The target is bacterial peptide deformylase.

Target sequence: MSLLEIKKAGAPVLKEICAPVERVDARLRKLLDDMAETMYEANGIGIAAPQVGEALRMVVIDIGDGIIELVNPKITFREGSETDSEGCLSVPGIFGEVERAAKVKVEFLDRRGKRKHITAKGLLARCIQHELDHLEGVLFIDVAQSLRKEEEQKS

Starting minibinder: MTNEEKLEFYLKRIKRFLKRMQENGGSGASHTYYQVTKNLAKNLVRFLREEVGLSNLESILEALDENIEDFSETEQELVRLIIYFIFREEQ

All structures and binding effects here are computed, not measured.

Round 1 makes F9L and R20K in the starting design, our first reference. Binding-wise, the variant is predicted to be impaired. Binder Phe9 rests on target Tyr40, and binder Arg20 forms a salt bridge with target Glu150. The replacements keep hydrophobicity and charge but may lack the reach. The variant cannot be placed reliably, so that is an inference. Both mutations are dropped.

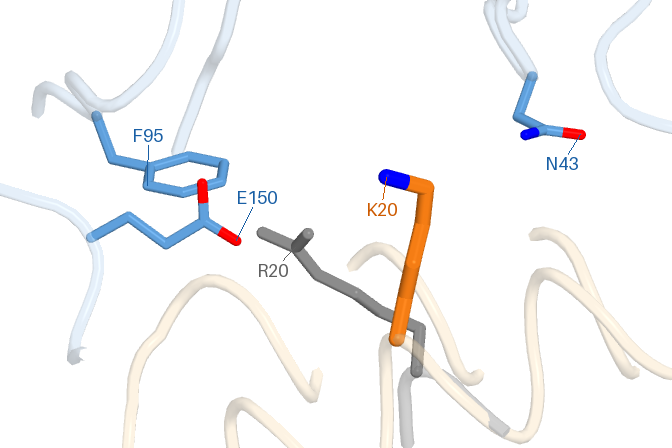
R20K near target Asn43, Phe95 and Glu150, with the old side chain gray, the new one orange and target residues blue. Dashes in these pictures mark polar contacts in a single prediction; the text goes by what most predictions agree on, which may be fewer bonds.

In round 2, the F17L, N43L variant is predicted to engage the target far less strongly than the reference. Binder Phe17 lies against target Ile45, while binder Asn43 hydrogen-bonds to target Asp65 and the Gly64 backbone. The new contacts are uncertain, but a leucine side chain offers neither a ring nor hydrogen bonds.

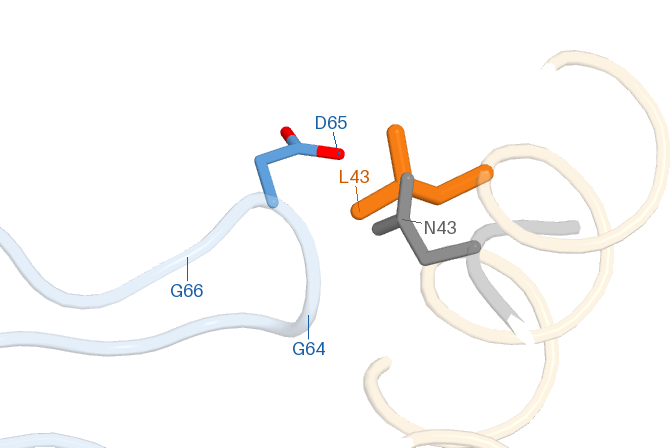
Binder N43L beside target Gly64, Asp65 and Gly66.

Round 3 brings N39T and L40N. The predicted outcome is a steep decline in binding. Binder Asn39 hydrogen-bonds to the backbone of target Ile63, and binder Leu40 covers target Gly64. No dependable pose emerges; threonine may fall short of that backbone, and asparagine gives up a nonpolar surface.

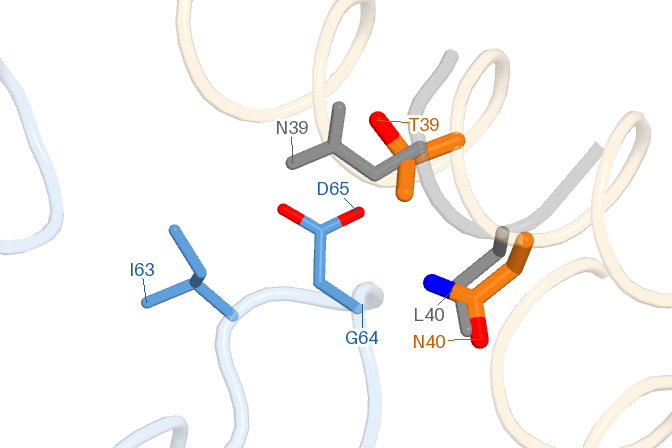
N39T and L40N, laid onto the reference pose, by target Ile63, Gly64 and Asp65.

Round 4 tries R13F and H31A, and modelled binding is badly impaired. Binder Arg13 forms a salt bridge with target Asp62 and hydrogen-bonds to the backbones of target Gly44 and Asp62. Binder His31 hydrogen-bonds to target Asp84. The variant's placement is unclear, but neither replacement can make those bonds.

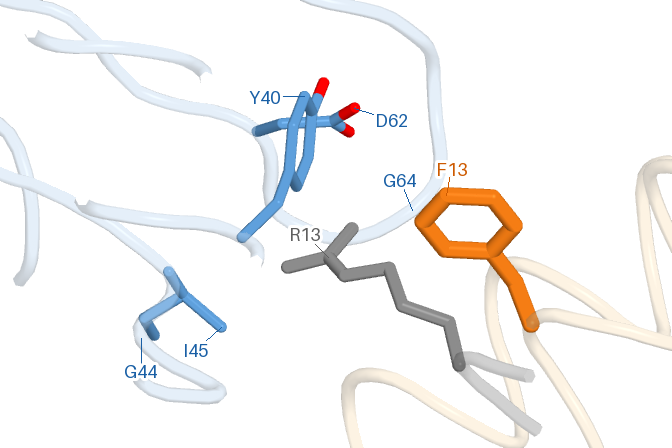
R13F among target Tyr40, Gly44, Ile45 and Asp62.

In round 5, the H31L, L40F variant is expected to bind less strongly than the reference. Leucine cannot keep the hydrogen bond to target Asp84, and phenylalanine may be too bulky against target Gly64, though there is no trustworthy pose to check.

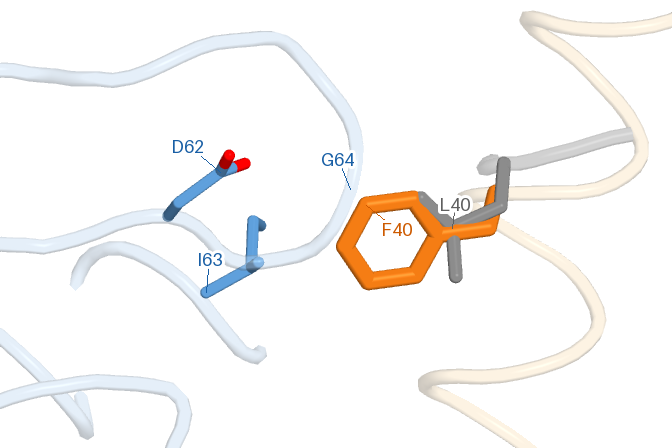
L40F beside target Asp62, Ile63 and Gly64.

Round 6 introduces L40D and N43I. Computed binding falls sharply. With the geometry unresolved, a plausible reading is that aspartate buries a charge against target Gly64, while isoleucine forfeits the hydrogen bonds of binder Asn43.

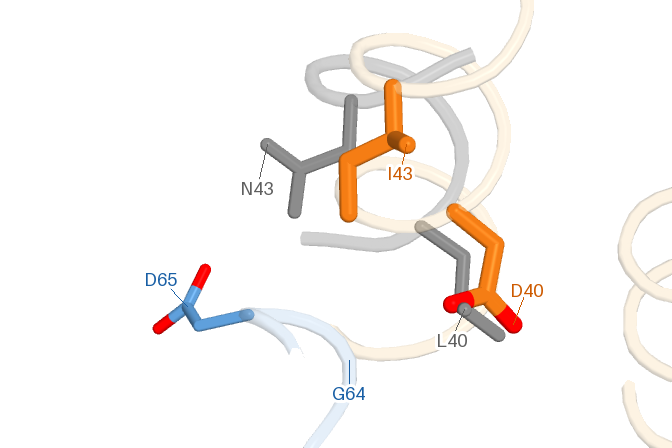
N43I and L40D, laid onto the reference pose, by target Gly64 and Asp65.

With R13N and V36W in round 7, predicted binding is severely impaired. Binder Val36 nestles against target Ile45 and Ile63, where tryptophan may not fit. Asparagine lacks the charge that pairs binder Arg13 with target Asp62. Where the new side chains settle is unknown.

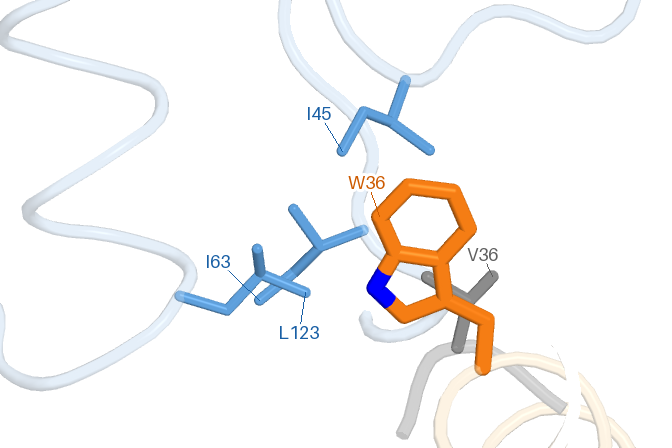
V36W, laid onto the reference pose, among target Ile45, Ile63 and Leu123.

In round 8, the R13A, L40F variant is predicted to hold the target far more weakly than the reference. Its pose is uncertain, but alanine removes the arginine's polar network, and phenylalanine may again crowd target Gly64.

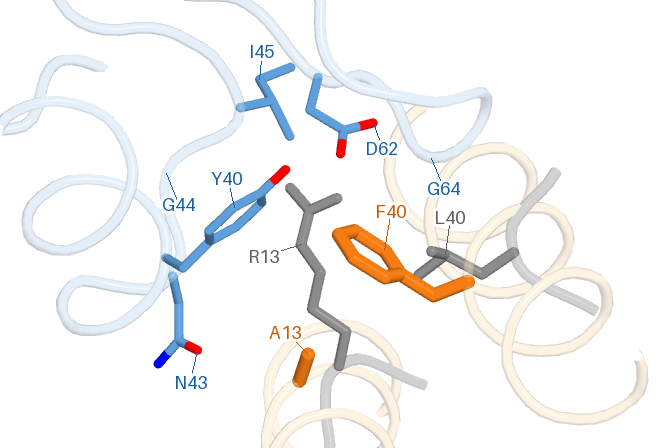
R13A and L40F near target Tyr40, Gly44, Asp62 and Gly64.

Round 9 makes F9H and N24E. The predicted outcome for binding is an improvement. Binder His9 keeps a ring against target Tyr40. Binder Asn24 only grazes target Lys154, whereas Glu24 forms a salt bridge with target Arg148. That bridge may outweigh the nearby like charge of target Glu150 and the loss of binder His31's hydrogen bond to target Asp84, although neither mutation is tested alone. This variant becomes the reference.

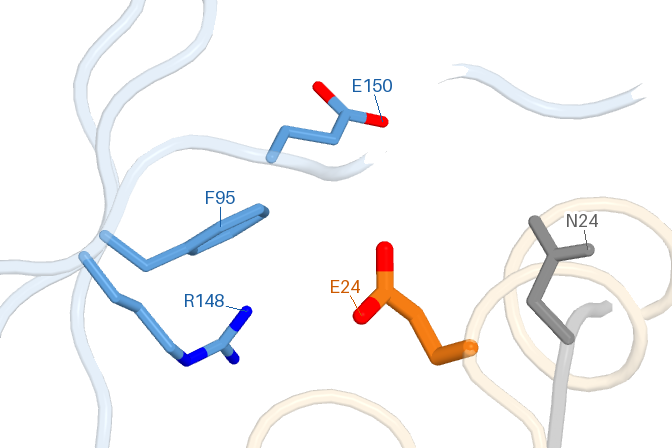
N24E near target Phe95, Arg148 and Glu150, with the old binder laid onto the new pose.

Round 10 tries H9D and L40I. Binding-wise, the variant is modelled as greatly impaired. Aspartate removes the ring facing target Tyr40, and isoleucine's earlier branch may sit poorly on target Gly64. No reliable structure is available to confirm either idea.

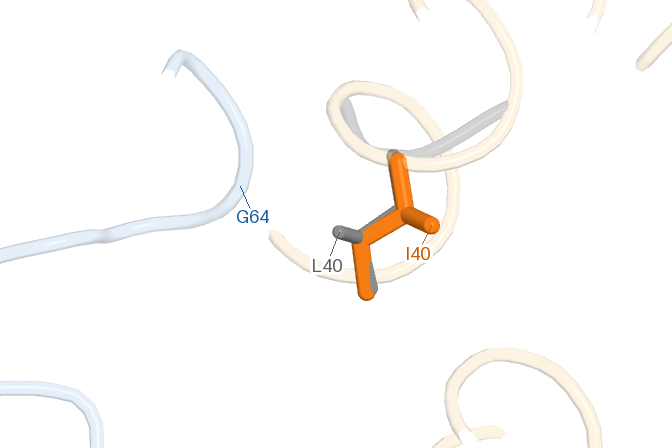
L40I beside target Gly64.

In round 11, the Q35Y, V36I variant is expected to engage much less strongly than the reference. Binder Gln35 just brushes target Leu123, and binder Val36 touches target Ile45. Both replacements add bulk, which suggests crowding, but their contacts cannot be assigned.

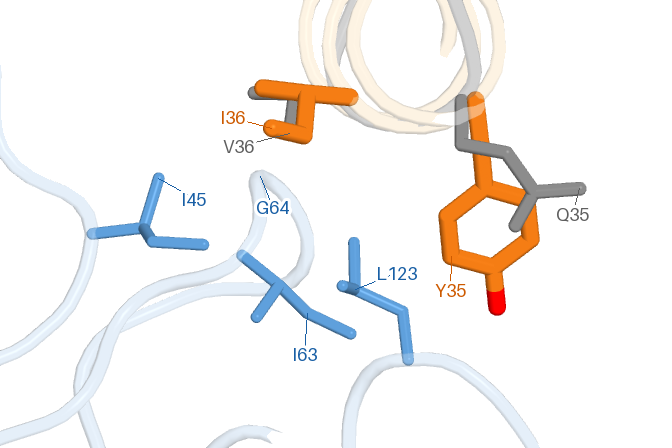
V36I and Q35Y near target Ile45, Ile63 and Leu123.

Round 12 brings R13L and E23I. The result is a large decline in predicted binding. Binder Glu23 touches and makes a backbone hydrogen bond with target Gln153, but lies near the like-charged target Glu150. The new arrangement is uncertain; any relief of that repulsion is probably small beside losing the bonds of binder Arg13.

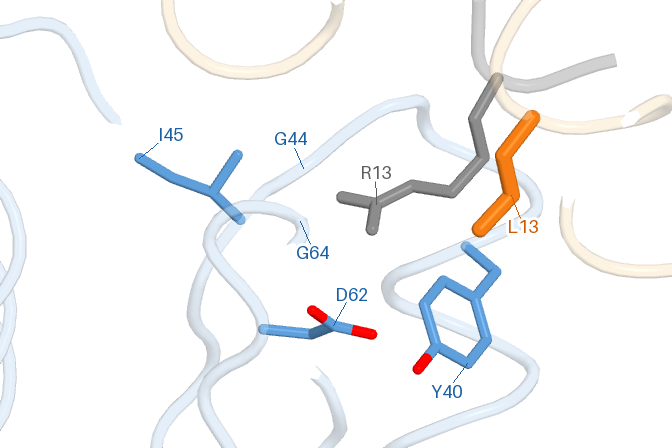
R13L among target Tyr40, Gly44, Ile45 and Asp62.

With R16F and L78K in round 13, predicted binding is improved. Binder Phe16 lies on target Asn43 as the arginine does, perhaps offering a flatter, more rigid surface. Binder position 78 has no lasting target contact before or after, while binder Gln35 settles back against target Leu123. The contacts do not clearly explain the gain. Both mutations join the reference.

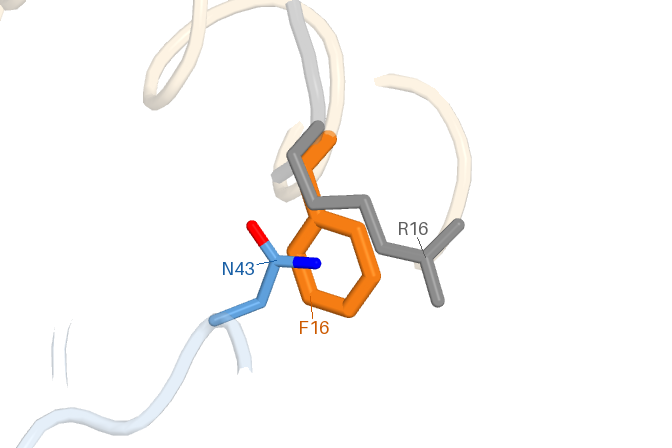
R16F beside target Asn43.

In round 14, the E23R, V36L variant is predicted to bind far less strongly than the reference. Binder Glu23 has no stable partner in this reference, and Arg23 meets target Gln153. Binder Leu36 keeps target Ile45 and Ile63 and adds Leu123. Meanwhile, binder Gln35 loses target Leu123, and binder Ala29 loses target Phe95. The larger leucine may gain its contact at its neighbours' expense.

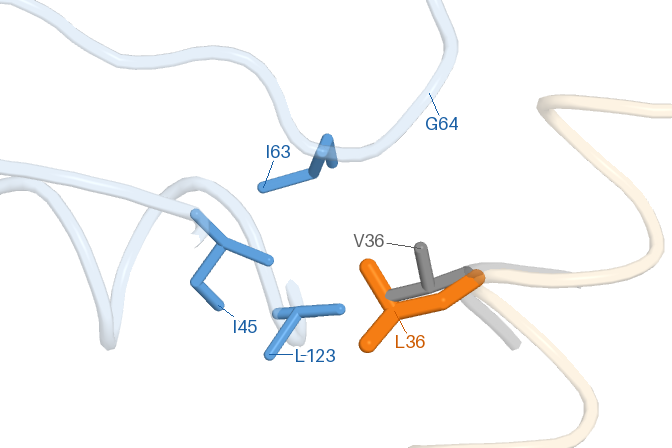
V36L among target Ile45, Ile63 and Leu123.

Round 15 introduces H9Y and F17M. Computed binding drops steeply. Binder Tyr9 stays on target Tyr40 and adds a hydrogen bond to target Asp62, but binder Met17 only skims target Asn43 and Ile45. Losing the phenylalanine's hydrophobic contact with Ile45 plausibly costs more than the new bond returns.

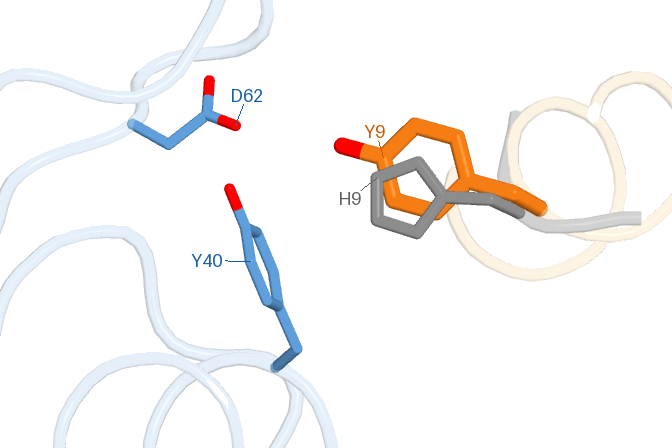
H9Y beside target Tyr40 and Asp62.

Round 16 tries N43M and Y84A. Binding-wise, the variant is predicted to be improved. Binder Met43 trades the asparagine's hydrogen bond to the target Gly64 backbone for packing against target Asp65. Binder Leu40 gains a backbone-to-backbone hydrogen bond with target Gly64, and binder His31 now leans on target Asp84, suggesting closer seating. Binder position 84 has no persistent target contact either way, though it could act indirectly. Both mutations are carried forward.

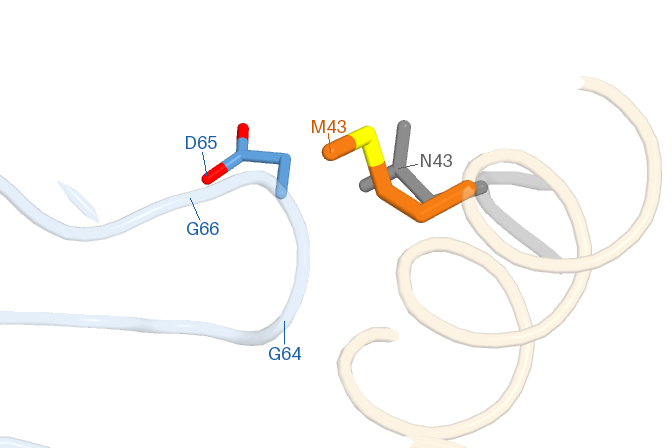
Binder N43M beside target Gly64, Asp65 and Gly66.

In round 17, the H31K, V36L variant is expected to engage less strongly than the reference. Binder His31 both touches and hydrogen-bonds to target Asp84, whereas Lys31 finds no steady partner despite its complementary charge. Binder Leu36 again extends to target Leu123, and again the variant is no better for it.

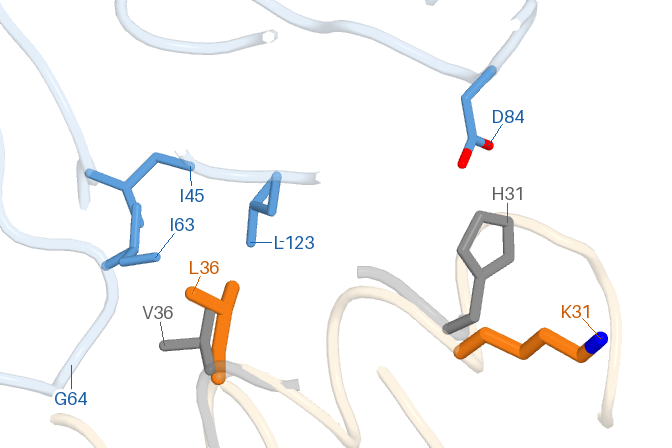
V36L and H31K near target Ile45, Ile63, Asp84 and Leu123.

Round 18 makes H31K and T32S. The predicted outcome for binding is essentially no change. Binder Lys31 hardly reaches target Asp84, and binder Ser32 keeps the threonine's contact with target Leu123. Unless serine compensates, lysine is tolerated, which points to V36L as the liability in round 17. The reference stands.

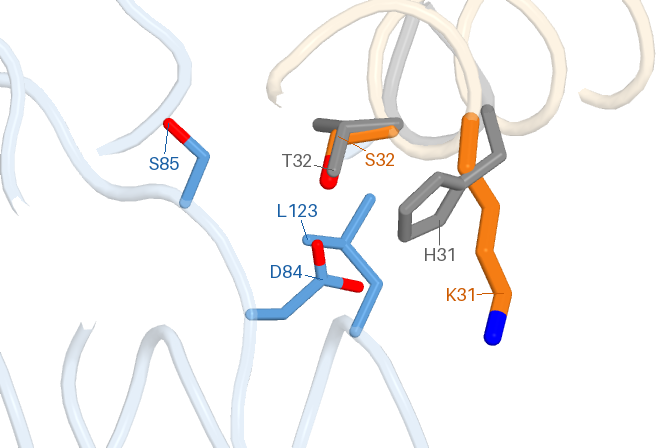
T32S and H31K near target Asp84, Ser85 and Leu123.

The best design is the round 16 variant, which carries F9H, R16F, N24E, N43M, L78K and Y84A. It is predicted to bind far better than the start, with a confidently modelled interface.

Final sequence: MTNEEKLEHYLKRIKFFLKRMQEEGGSGASHTYYQVTKNLAKMLVRFLREEVGLSNLESILEALDENIEDFSETEQEKVRLIIAFIFREEQ

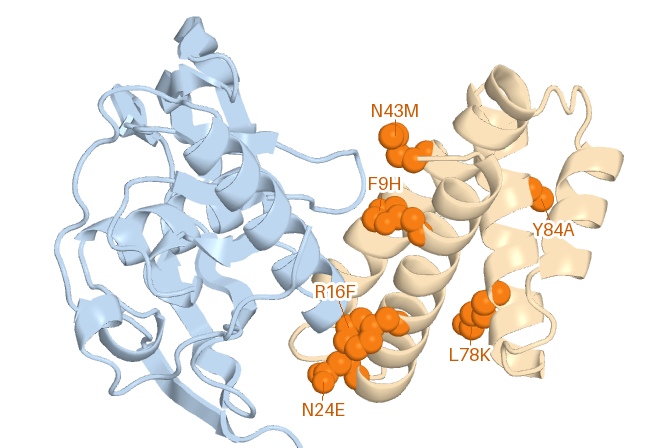
The final complex, with the target pale blue, the binder pale orange and side chains that differ from the start as orange spheres.

On the binder's first helix, the predictions favor Arg13, whose long, charged side chain reaches target Asp62 and the nearby backbone. Every variant replacing it fares far worse, though each has a second mutation. They also favor rings: binder His9 on target Tyr40, binder Phe16 on target Asn43 and binder Phe17 on target Ile45. Complementary charges complete this face, with binder Lys12, Arg20 and Glu24 pairing with target Glu41, Glu150 and Arg148, respectively.

On the second helix, they favor a close fit: compact Val36 against target Ile45 and Ile63, Asn39 bonded to the target backbone, Leu40 over target Gly64 and Met43 along target Asp65. Binder positions 31 and 32 appear more forgiving. The paired mutations suggest avoiding extra bulk at binder position 36, a different shape or polarity at 40, and loss of the rings at 9 and 17. An added contact is worth judging by what the rest of the interface gives up for it.